Scientist: The starting design is an 83-residue helical minibinder with this sequence: GGEEVDDEEFERLFRRVVFRLLRRFRRRVEEAIDEERLDTLLFMIRYLYVIIRNRYRDLSIEELEEVIEDNLERYLRVLLRRR

Its target is Hcp, a secreted protein of the bacterial type VI secretion system: MALTGYLKVVGKNQGEIQGDCKQSGRENLIVVYEVDHSVEVPRDPHTGMPTGQRIHLPLKITKHLDQASPKLNQACTSGEQLSEVTLQFYRINEKGQEEHYYTIKLENAIIVKTRCYKPLTFLEENKPYKDMEEIFFSYEKIIWTYEPDGVEAEDSWLAPKSA

This is the structural model for those sequences.
Amino acid sequence: MALTGYLKVVGKNQGEIQGDCKQSGRENLIVVYEVDHSVEVPRDPHTGMPTGQRIHLPLKITKHLDQASPKLNQACTSGEQLSEVTLQFYRINEKGQEEHYYTIKLENAIIVKTRCYKPLTFLEENKPYKDMEEIFFSYEKIIWTYEPDGVEAEDSWLAPKSA
Amino acid sequence: GGEEVDDEEFERLFRRVVFRLLRRFRRRVEEAIDEERLDTLLFMIRYLYVIIRNRYRDLSIEELEEVIEDNLERYLRVLLRRR
Repeated sequence: MALTGYLKVVGKNQGEIQGDCKQSGRENLIVVYEVDHSVEVPRDPHTGMPTGQRIHLPLKITKHLDQASPKLNQACTSGEQLSEVTLQFYRINEKGQEEHYYTIKLENAIIVKTRCYKPLTFLEENKPYKDMEEIFFSYEKIIWTYEPDGVEAEDSWLAPKSA
Repeated sequence: GGEEVDDEEFERLFRRVVFRLLRRFRRRVEEAIDEERLDTLLFMIRYLYVIIRNRYRDLSIEELEEVIEDNLERYLRVLLRRR
């Protein structure tokens, strides 16, 4: 079973946008229940050959409502540029301890969509849900890091004017 | 020029380039794009608006138009290929 993730967001106007995480070592980070992200290479359906450069889709996270929620919504509506977006993934290691093993960082990101939802409260299957929201980030550069071996890669898609 | 383009001028320029490119690709958009790709396109248009405005404040109108068009057209050609 995958563990929750933890997200740090720093806005150029609002500064750090803190969540409600209480765990020691992760205080005030935003607790994340789902990360959904894709980088796609378009292909010719007849030949399977690439037909263009890769496309970076927005990175979606799912979280419960917390103190970060109003500020994330303001960042979305204002188009605030984010100076840091750092997403930490945890797993249980062979010693039974939580281990930060994977990191996604986004550079020059903005929040392009927020979606708030309260599942139908009278349905039994929805009782485990908190009030939820989805946050979508678009970005120029992404950095993936596998922490145990320090293996890191990055990609940047927006060409500067002089390039 | 040499003078900084103001926000109203940039917005008019950006909208002009976006509509010009969407008209140029209109048939492909109507035939090839689905709801998911349309959402992705709109998110990218919003992203380009914010980032280009903030990063390139000192460019002339002609230079800004080129930057907007180059990035958006490249993205449209990739996004709108048939599947």

How does the binder sit?

Colleague: The prediction finds no reliable placement for it. All the structures and effects on binding here are computed, based on a model's assessment of the interface, and none is measured.

Scientist: What does T40->Y do, in the binder's second helix?

Colleague: T40 has no defined contacts to lose. Predicted affinity is higher, and this mutant becomes the parent. Y40 rests against target L57 and P58, so the larger ring probably gives the helix a hydrophobic foothold.

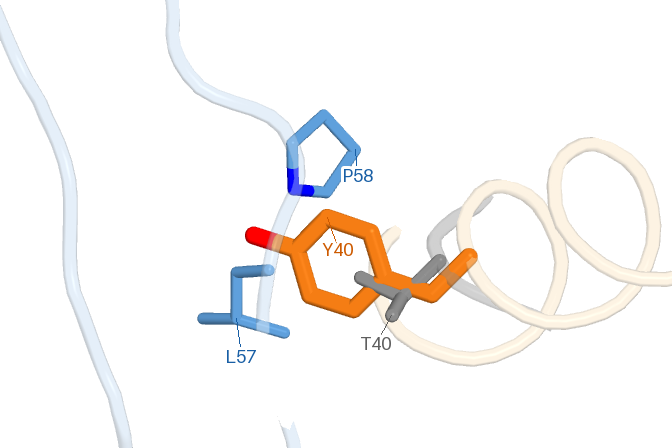
T40->Y beside target L57 and P58, with the old side chain gray, the new one orange and target residues blue. Dashes in these pictures mark polar contacts in a single prediction; only those that persist from model to model count as bonds in the text.

Scientist: And Y47->V/E66->A?

Colleague: Binder Y47, on helix 2, hydrogen-bonds to the target backbone at N108 and E140 and lies against I110, S138 and Y139. Binder E66, on helix 3, forms a salt bridge with target K161. The pair is predicted to impair binding severely, leaving no dependable placement. Either loss could be responsible.

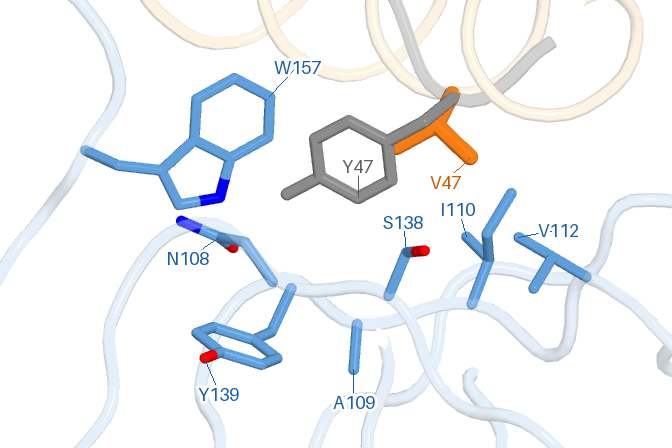
Y47->V, with target residues including N108, I110, S138 and Y139.

Scientist: What about Y47->I alone?

Colleague: That replaces the same hydrogen-bonding ring while keeping the binder's E66. Predicted affinity is far lower, and the placement is again uncertain. Isoleucine is hydrophobic but presumably lacks the reach and hydroxyl this site needs.

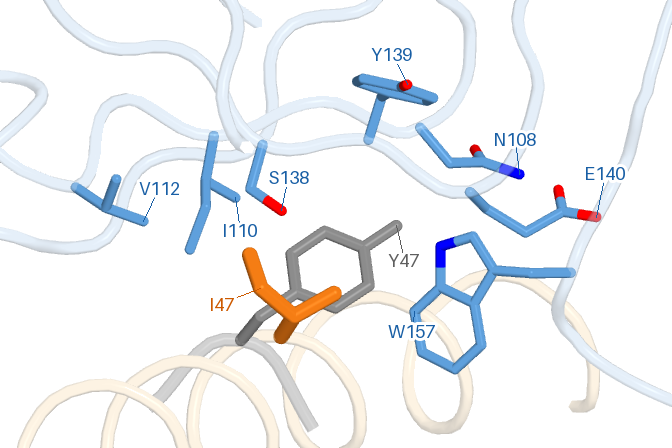
Y47->I, with target residues including N108, I110, S138 and E140.

Scientist: How does F43->M/R46->K fare?

Colleague: On helix 2, F43 touches target P58, V112 and K113, while R46 hydrogen-bonds to the backbone of target C76. This mutant is expected to be a much stronger binder and is carried forward. M43 keeps those neighbors and adds target F136, and K46 keeps the bond and adds V112. Binder D39 also gains a salt bridge to target K113. Flexible methionine may fit more closely than a ring, though the credit belongs to the pair.

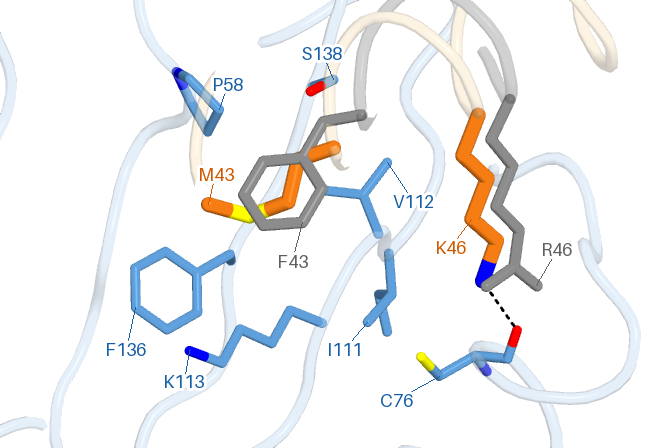
F43->M/R46->K, with target residues including P58, C76, V112, K113 and F136.

Scientist: What happens with D39->E/V78->A?

Colleague: D39 makes that salt bridge from helix 2, and V78, on helix 3, touches target E40, P42 and I55. Predicted affinity is essentially unchanged, so the parent stays. E39 preserves the bridge and A78 still meets P42 and I55, which may explain the tolerance.

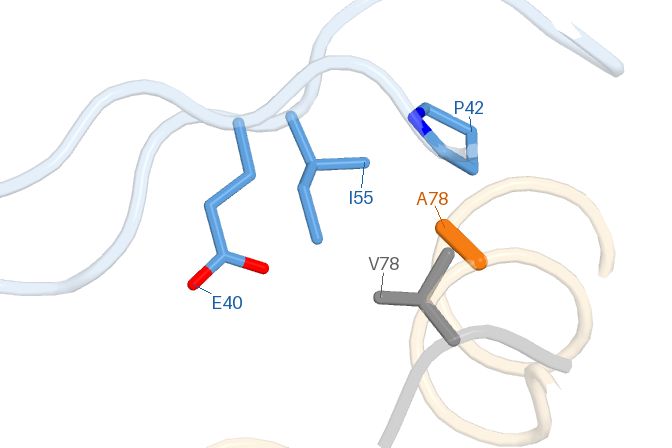
V78->A beside target E40, P42 and I55.

Scientist: And M43->W/N71->W?

Colleague: M43 sits among target P58, V112, K113 and F136, and N71, on helix 3, only grazes target W157 and L158. Predicted affinity falls sharply, and the binder has no clear position. Crowding is plausible, but either tryptophan could cause it.

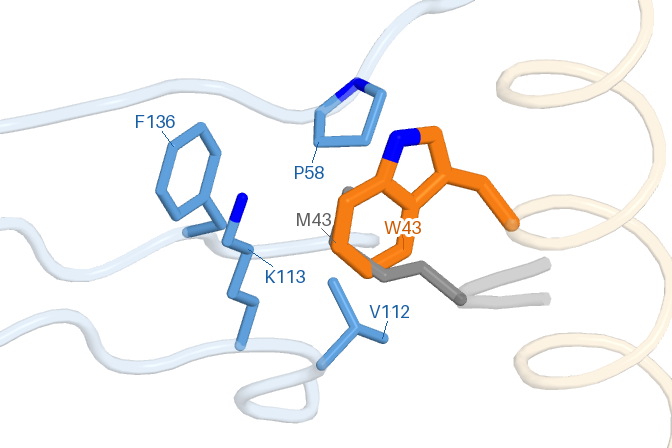
M43->W amid target P58, V112, K113 and F136.

Scientist: What does Y49->R/L59->Y give?

Colleague: Y49, on helix 2, has no lasting contact with the target, while L59, in the following loop, touches target P160. The pair is predicted to improve binding and joins the parent. R49 also stays clear, and Y59 meets target K161. Elsewhere, binder R37 gains a salt bridge to target E40 while other contacts disappear. These shifts offer no clear explanation.

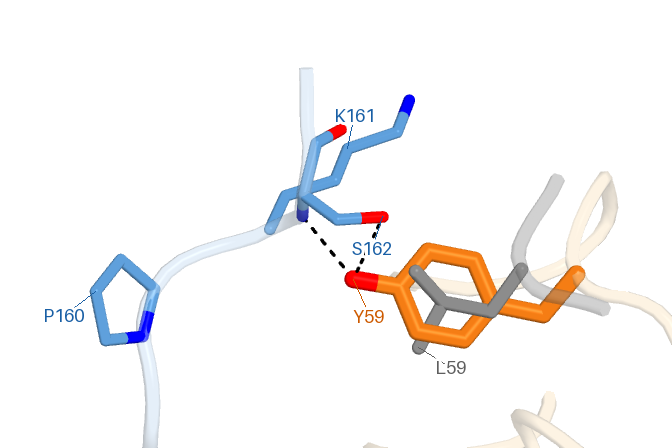
L59->Y near target P160, K161 and S162.

Scientist: What about Y47->N?

Colleague: Y47 has its backbone hydrogen bonds and now lies against target I110, S138, Y139 and W157. The mutant is expected to be a far weaker binder. N47 touches only S138. Asparagine can hydrogen-bond, but it seems too short to reach the tyrosine's partners.

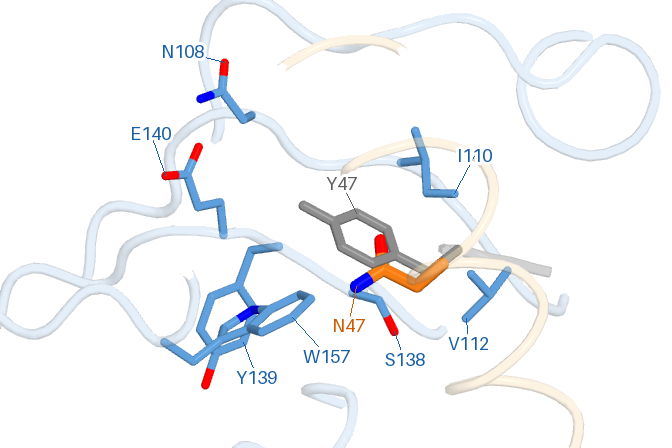
Y47->N, with target residues including N108, I110, S138 and E140.

Scientist: And a longer side chain, Y47->R?

Colleague: It replaces the same ring and bonds. Predicted affinity is much lower, with no trustworthy placement. Length and hydrogen-bond donors are apparently not enough, perhaps because a charged, flexible chain suits the surface around target I110 poorly.

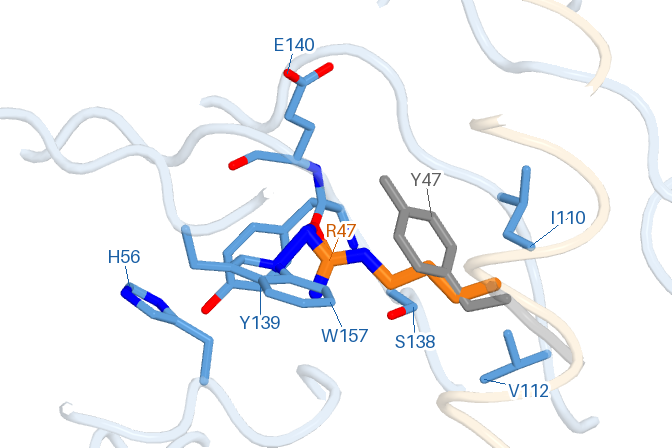
Y47->R, with target residues including I110, S138, Y139 and E140.

Scientist: On helix 3, what does N71->L/Y75->F do?

Colleague: N71 touches target W157. Y75 lies against target I55, H56 and W157 and hydrogen-bonds to the H56 backbone. The pair is predicted to impair binding. L71 meets L158 instead, and F75 keeps I55 and W157 but loses H56. The missing hydroxyl may matter, although the mutations aren't separated.

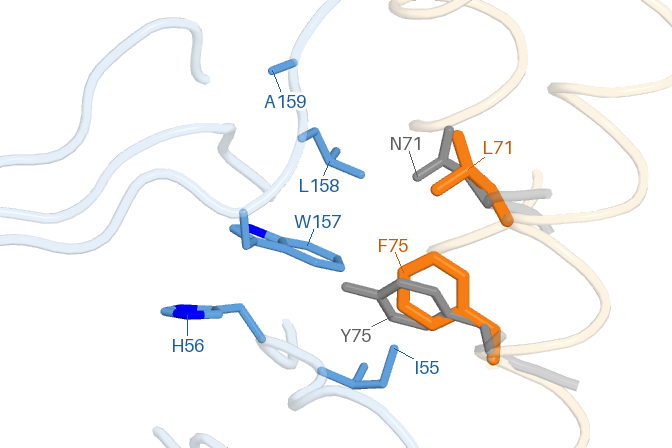
N71->L/Y75->F, with target residues including I55, H56, W157 and L158.

Scientist: How about A32->H/I51->Y?

Colleague: A32, on helix 1, makes no persistent target contact. I51, on helix 2, just brushes target Q81, N108, I110 and L158. Predicted affinity rises, making this the new parent. H32 remains off the interface, while Y51 lies against target E140 and L158 and hydrogen-bonds to E140 and the L158 backbone. Filling that loose spot is the likelier cause, though it isn't isolated.

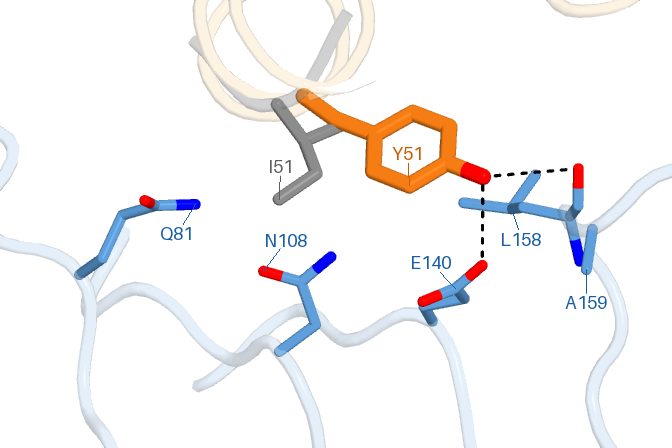
I51->Y, with target residues including E140 and L158.

Scientist: What does E4->G do?

Colleague: E4 lies in a loop near the binder's N terminus, with no regular target partner. Predicted affinity stays about level, and the parent is retained. G4 has no partner either, so the interface probably doesn't sense the change.

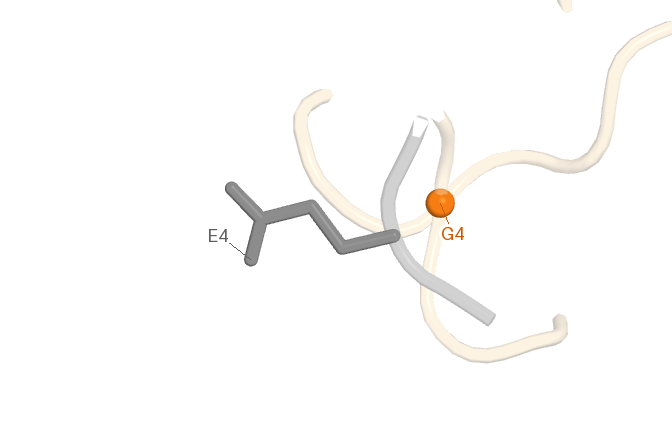
E4->G, with no target residue near enough to draw.

Scientist: And Y47->S/R74->Y?

Colleague: Y47 keeps its backbone bonds, with target I110, V112, S138, Y139 and L158 around it. R74, on helix 3, hydrogen-bonds to target Q53 and the backbones of R54 and W157, despite R54's nearby positive charge. A weaker binder is expected. S47 bonds only to S138, while Y74 touches target G52 and I55 and bonds to the Q53 backbone. Both positions give up hydrogen bonds, so both may contribute.

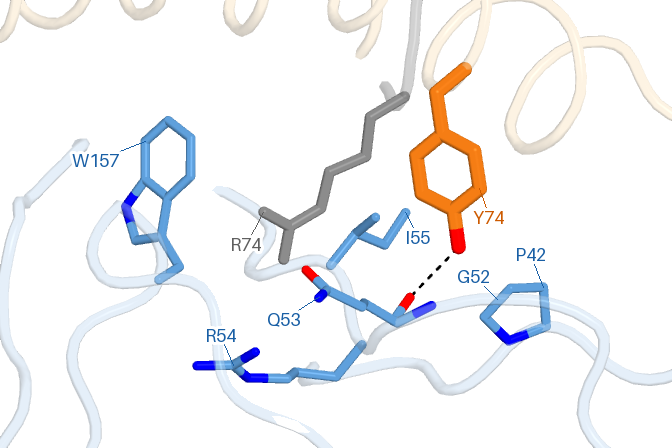
R74->Y, with target residues including G52, Q53, R54, I55 and W157.

Scientist: What about Y47->I/Y56->K on this parent?

Colleague: Y47 sits as just described, and the binder's loop residue Y56 touches target P160. Predicted affinity is lower. The binder shifts, I47 meets target P58, V112, S138 and W157 without the backbone bonds, and K56 has no stable partner. Unlike before, isoleucine leaves a defined placement, perhaps because the rest of the interface now offers more support.

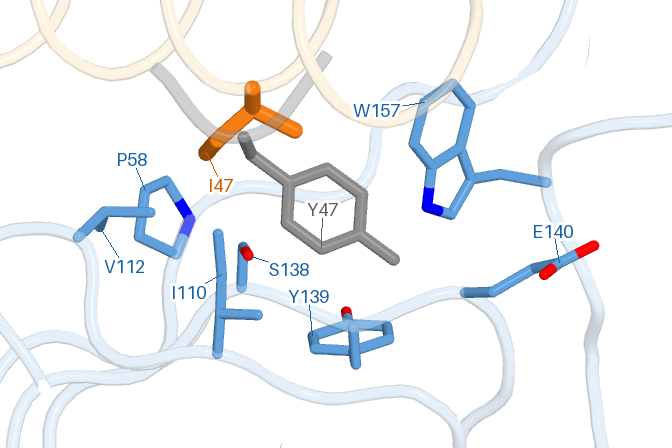
Y47->I, with target residues including P58, V112, S138 and W157.

Scientist: How does Y47->F/Y51->I come out?

Colleague: Both tyrosines hydrogen-bond to the target, Y47 at N108 and E140, and Y51 at E140 and L158. The mutant is predicted to bind more weakly. F47 still lies against target I110, S138 and Y139, and I51 touches N108 and L158, but neither makes hydrogen bonds. That suggests hydrophobic contact alone can't replace this pair.

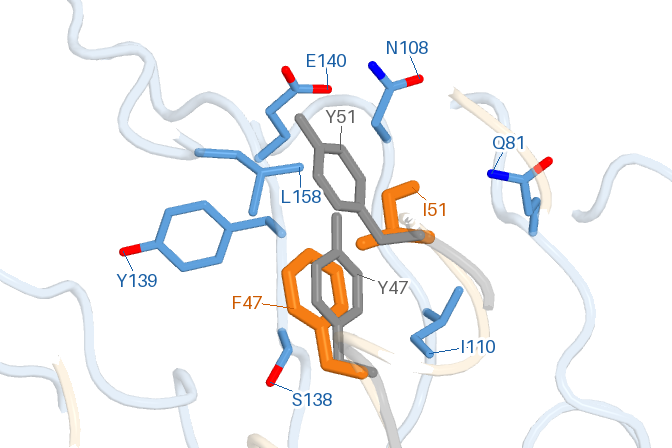
Y47->F/Y51->I, with target residues including N108, I110, E140 and L158.

Scientist: And R37->M/L79->G?

Colleague: R37, on helix 2, forms a salt bridge with target E40, and L79, on helix 3, skims target I55 and L57. Predicted affinity drops. Neither replacement holds a target contact. The lost charge pair could be responsible, or glycine could loosen the helix.

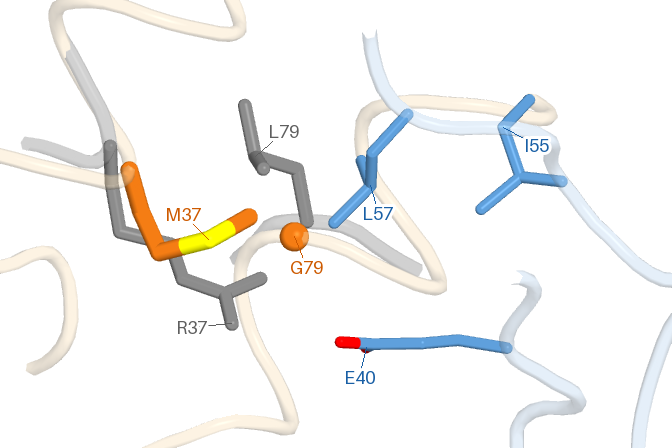
R37->M/L79->G near target E40, I55 and L57.

Scientist: What happens with D39->E/Y51->I?

Colleague: D39 pairs with target K113, and Y51 bonds to target E140 and the L158 backbone. This is predicted to impair binding greatly. E39 keeps the salt bridge, but I51 makes only glancing contacts, and binder M44 and Y47 lose target L158. Since D39->E was tolerated alongside V78->A, losing Y51 is the likelier cause. The contacts don't explain why this fares worse than Y47->F/Y51->I.

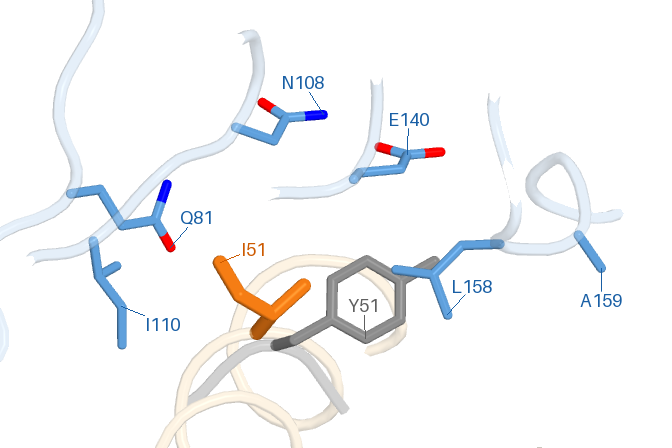
Y51->I, with target residues including N108, E140 and L158.

Scientist: What about R74->V/Y75->M?

Colleague: R74 bonds to target Q53 and the R54 and W157 backbones, while Y75 lies against target I55, L57 and W157. The mutant is expected to be a weaker binder. V74 touches only I55, and M75 only W157. Helix 3 probably loses grip through both the missing hydrogen bonds and the missing ring.

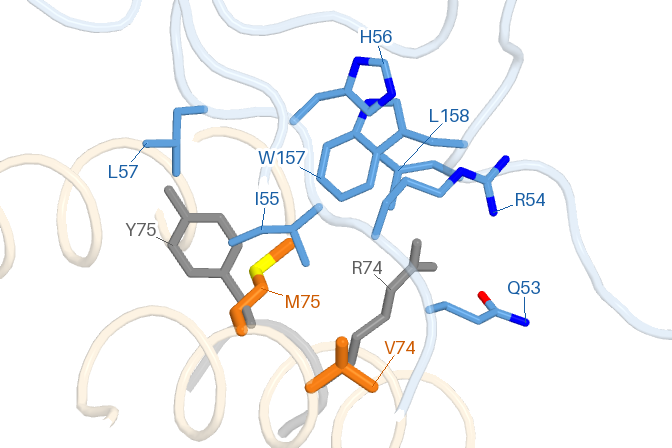
R74->V/Y75->M, with target residues including Q53, R54, I55, L57 and W157.

Scientist: Which design is best overall?

Colleague: The parent carrying A32->H/T40->Y/F43->M/R46->K/Y49->R/I51->Y/L59->Y. Its interface is confidently modelled, and its predicted affinity is far higher than the starting design's. Its sequence is: GGEEVDDEEFERLFRRVVFRLLRRFRRRVEEHIDEERLDYLLMMIKYLRVYIRNRYRDYSIEELEEVIEDNLERYLRVLLRRR

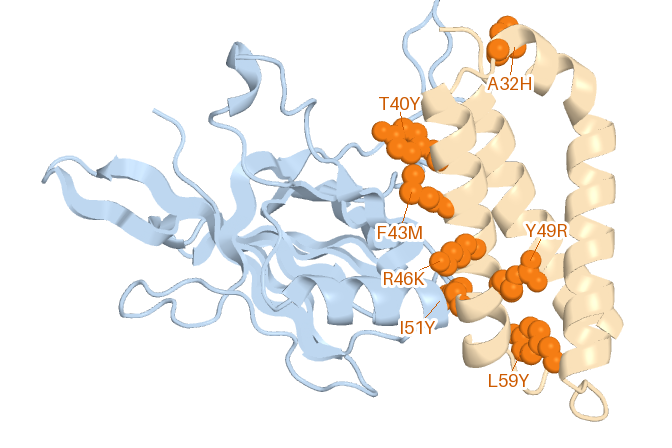
The final complex, with the target pale blue, the binder pale orange and side chains that differ from the start as orange spheres.

Scientist: So what does this target want from a binder?

Colleague: The predictions favor a second helix laid along the target's strands and neighboring loops, centered on tyrosine at binder position 47. Its ring covers the surface around target I110 and S138 while it hydrogen-bonds to exposed backbone. They favor another tyrosine at 51, reaching target E140 and L158, and an aromatic at 40 against target L57 and P58. Methionine at 43 and lysine at 46 are favored together around target V112.

At the edges, the favored design pairs binder R37 with target E40 and an acidic residue at 39 with target K113. On helix 3, it keeps arginine at 74 for hydrogen bonds and tyrosine at 75 against target I55 and W157, although the evidence for these edge and helix 3 positions comes from paired mutations.

Above all, the predictions argue against replacing Y47, since every mutant lacking it fares worse. They also disfavor isoleucine in place of Y51, tryptophans at 43 and 71 together, and trading hydrogen-bonding or salt-bridging side chains for purely hydrophobic ones.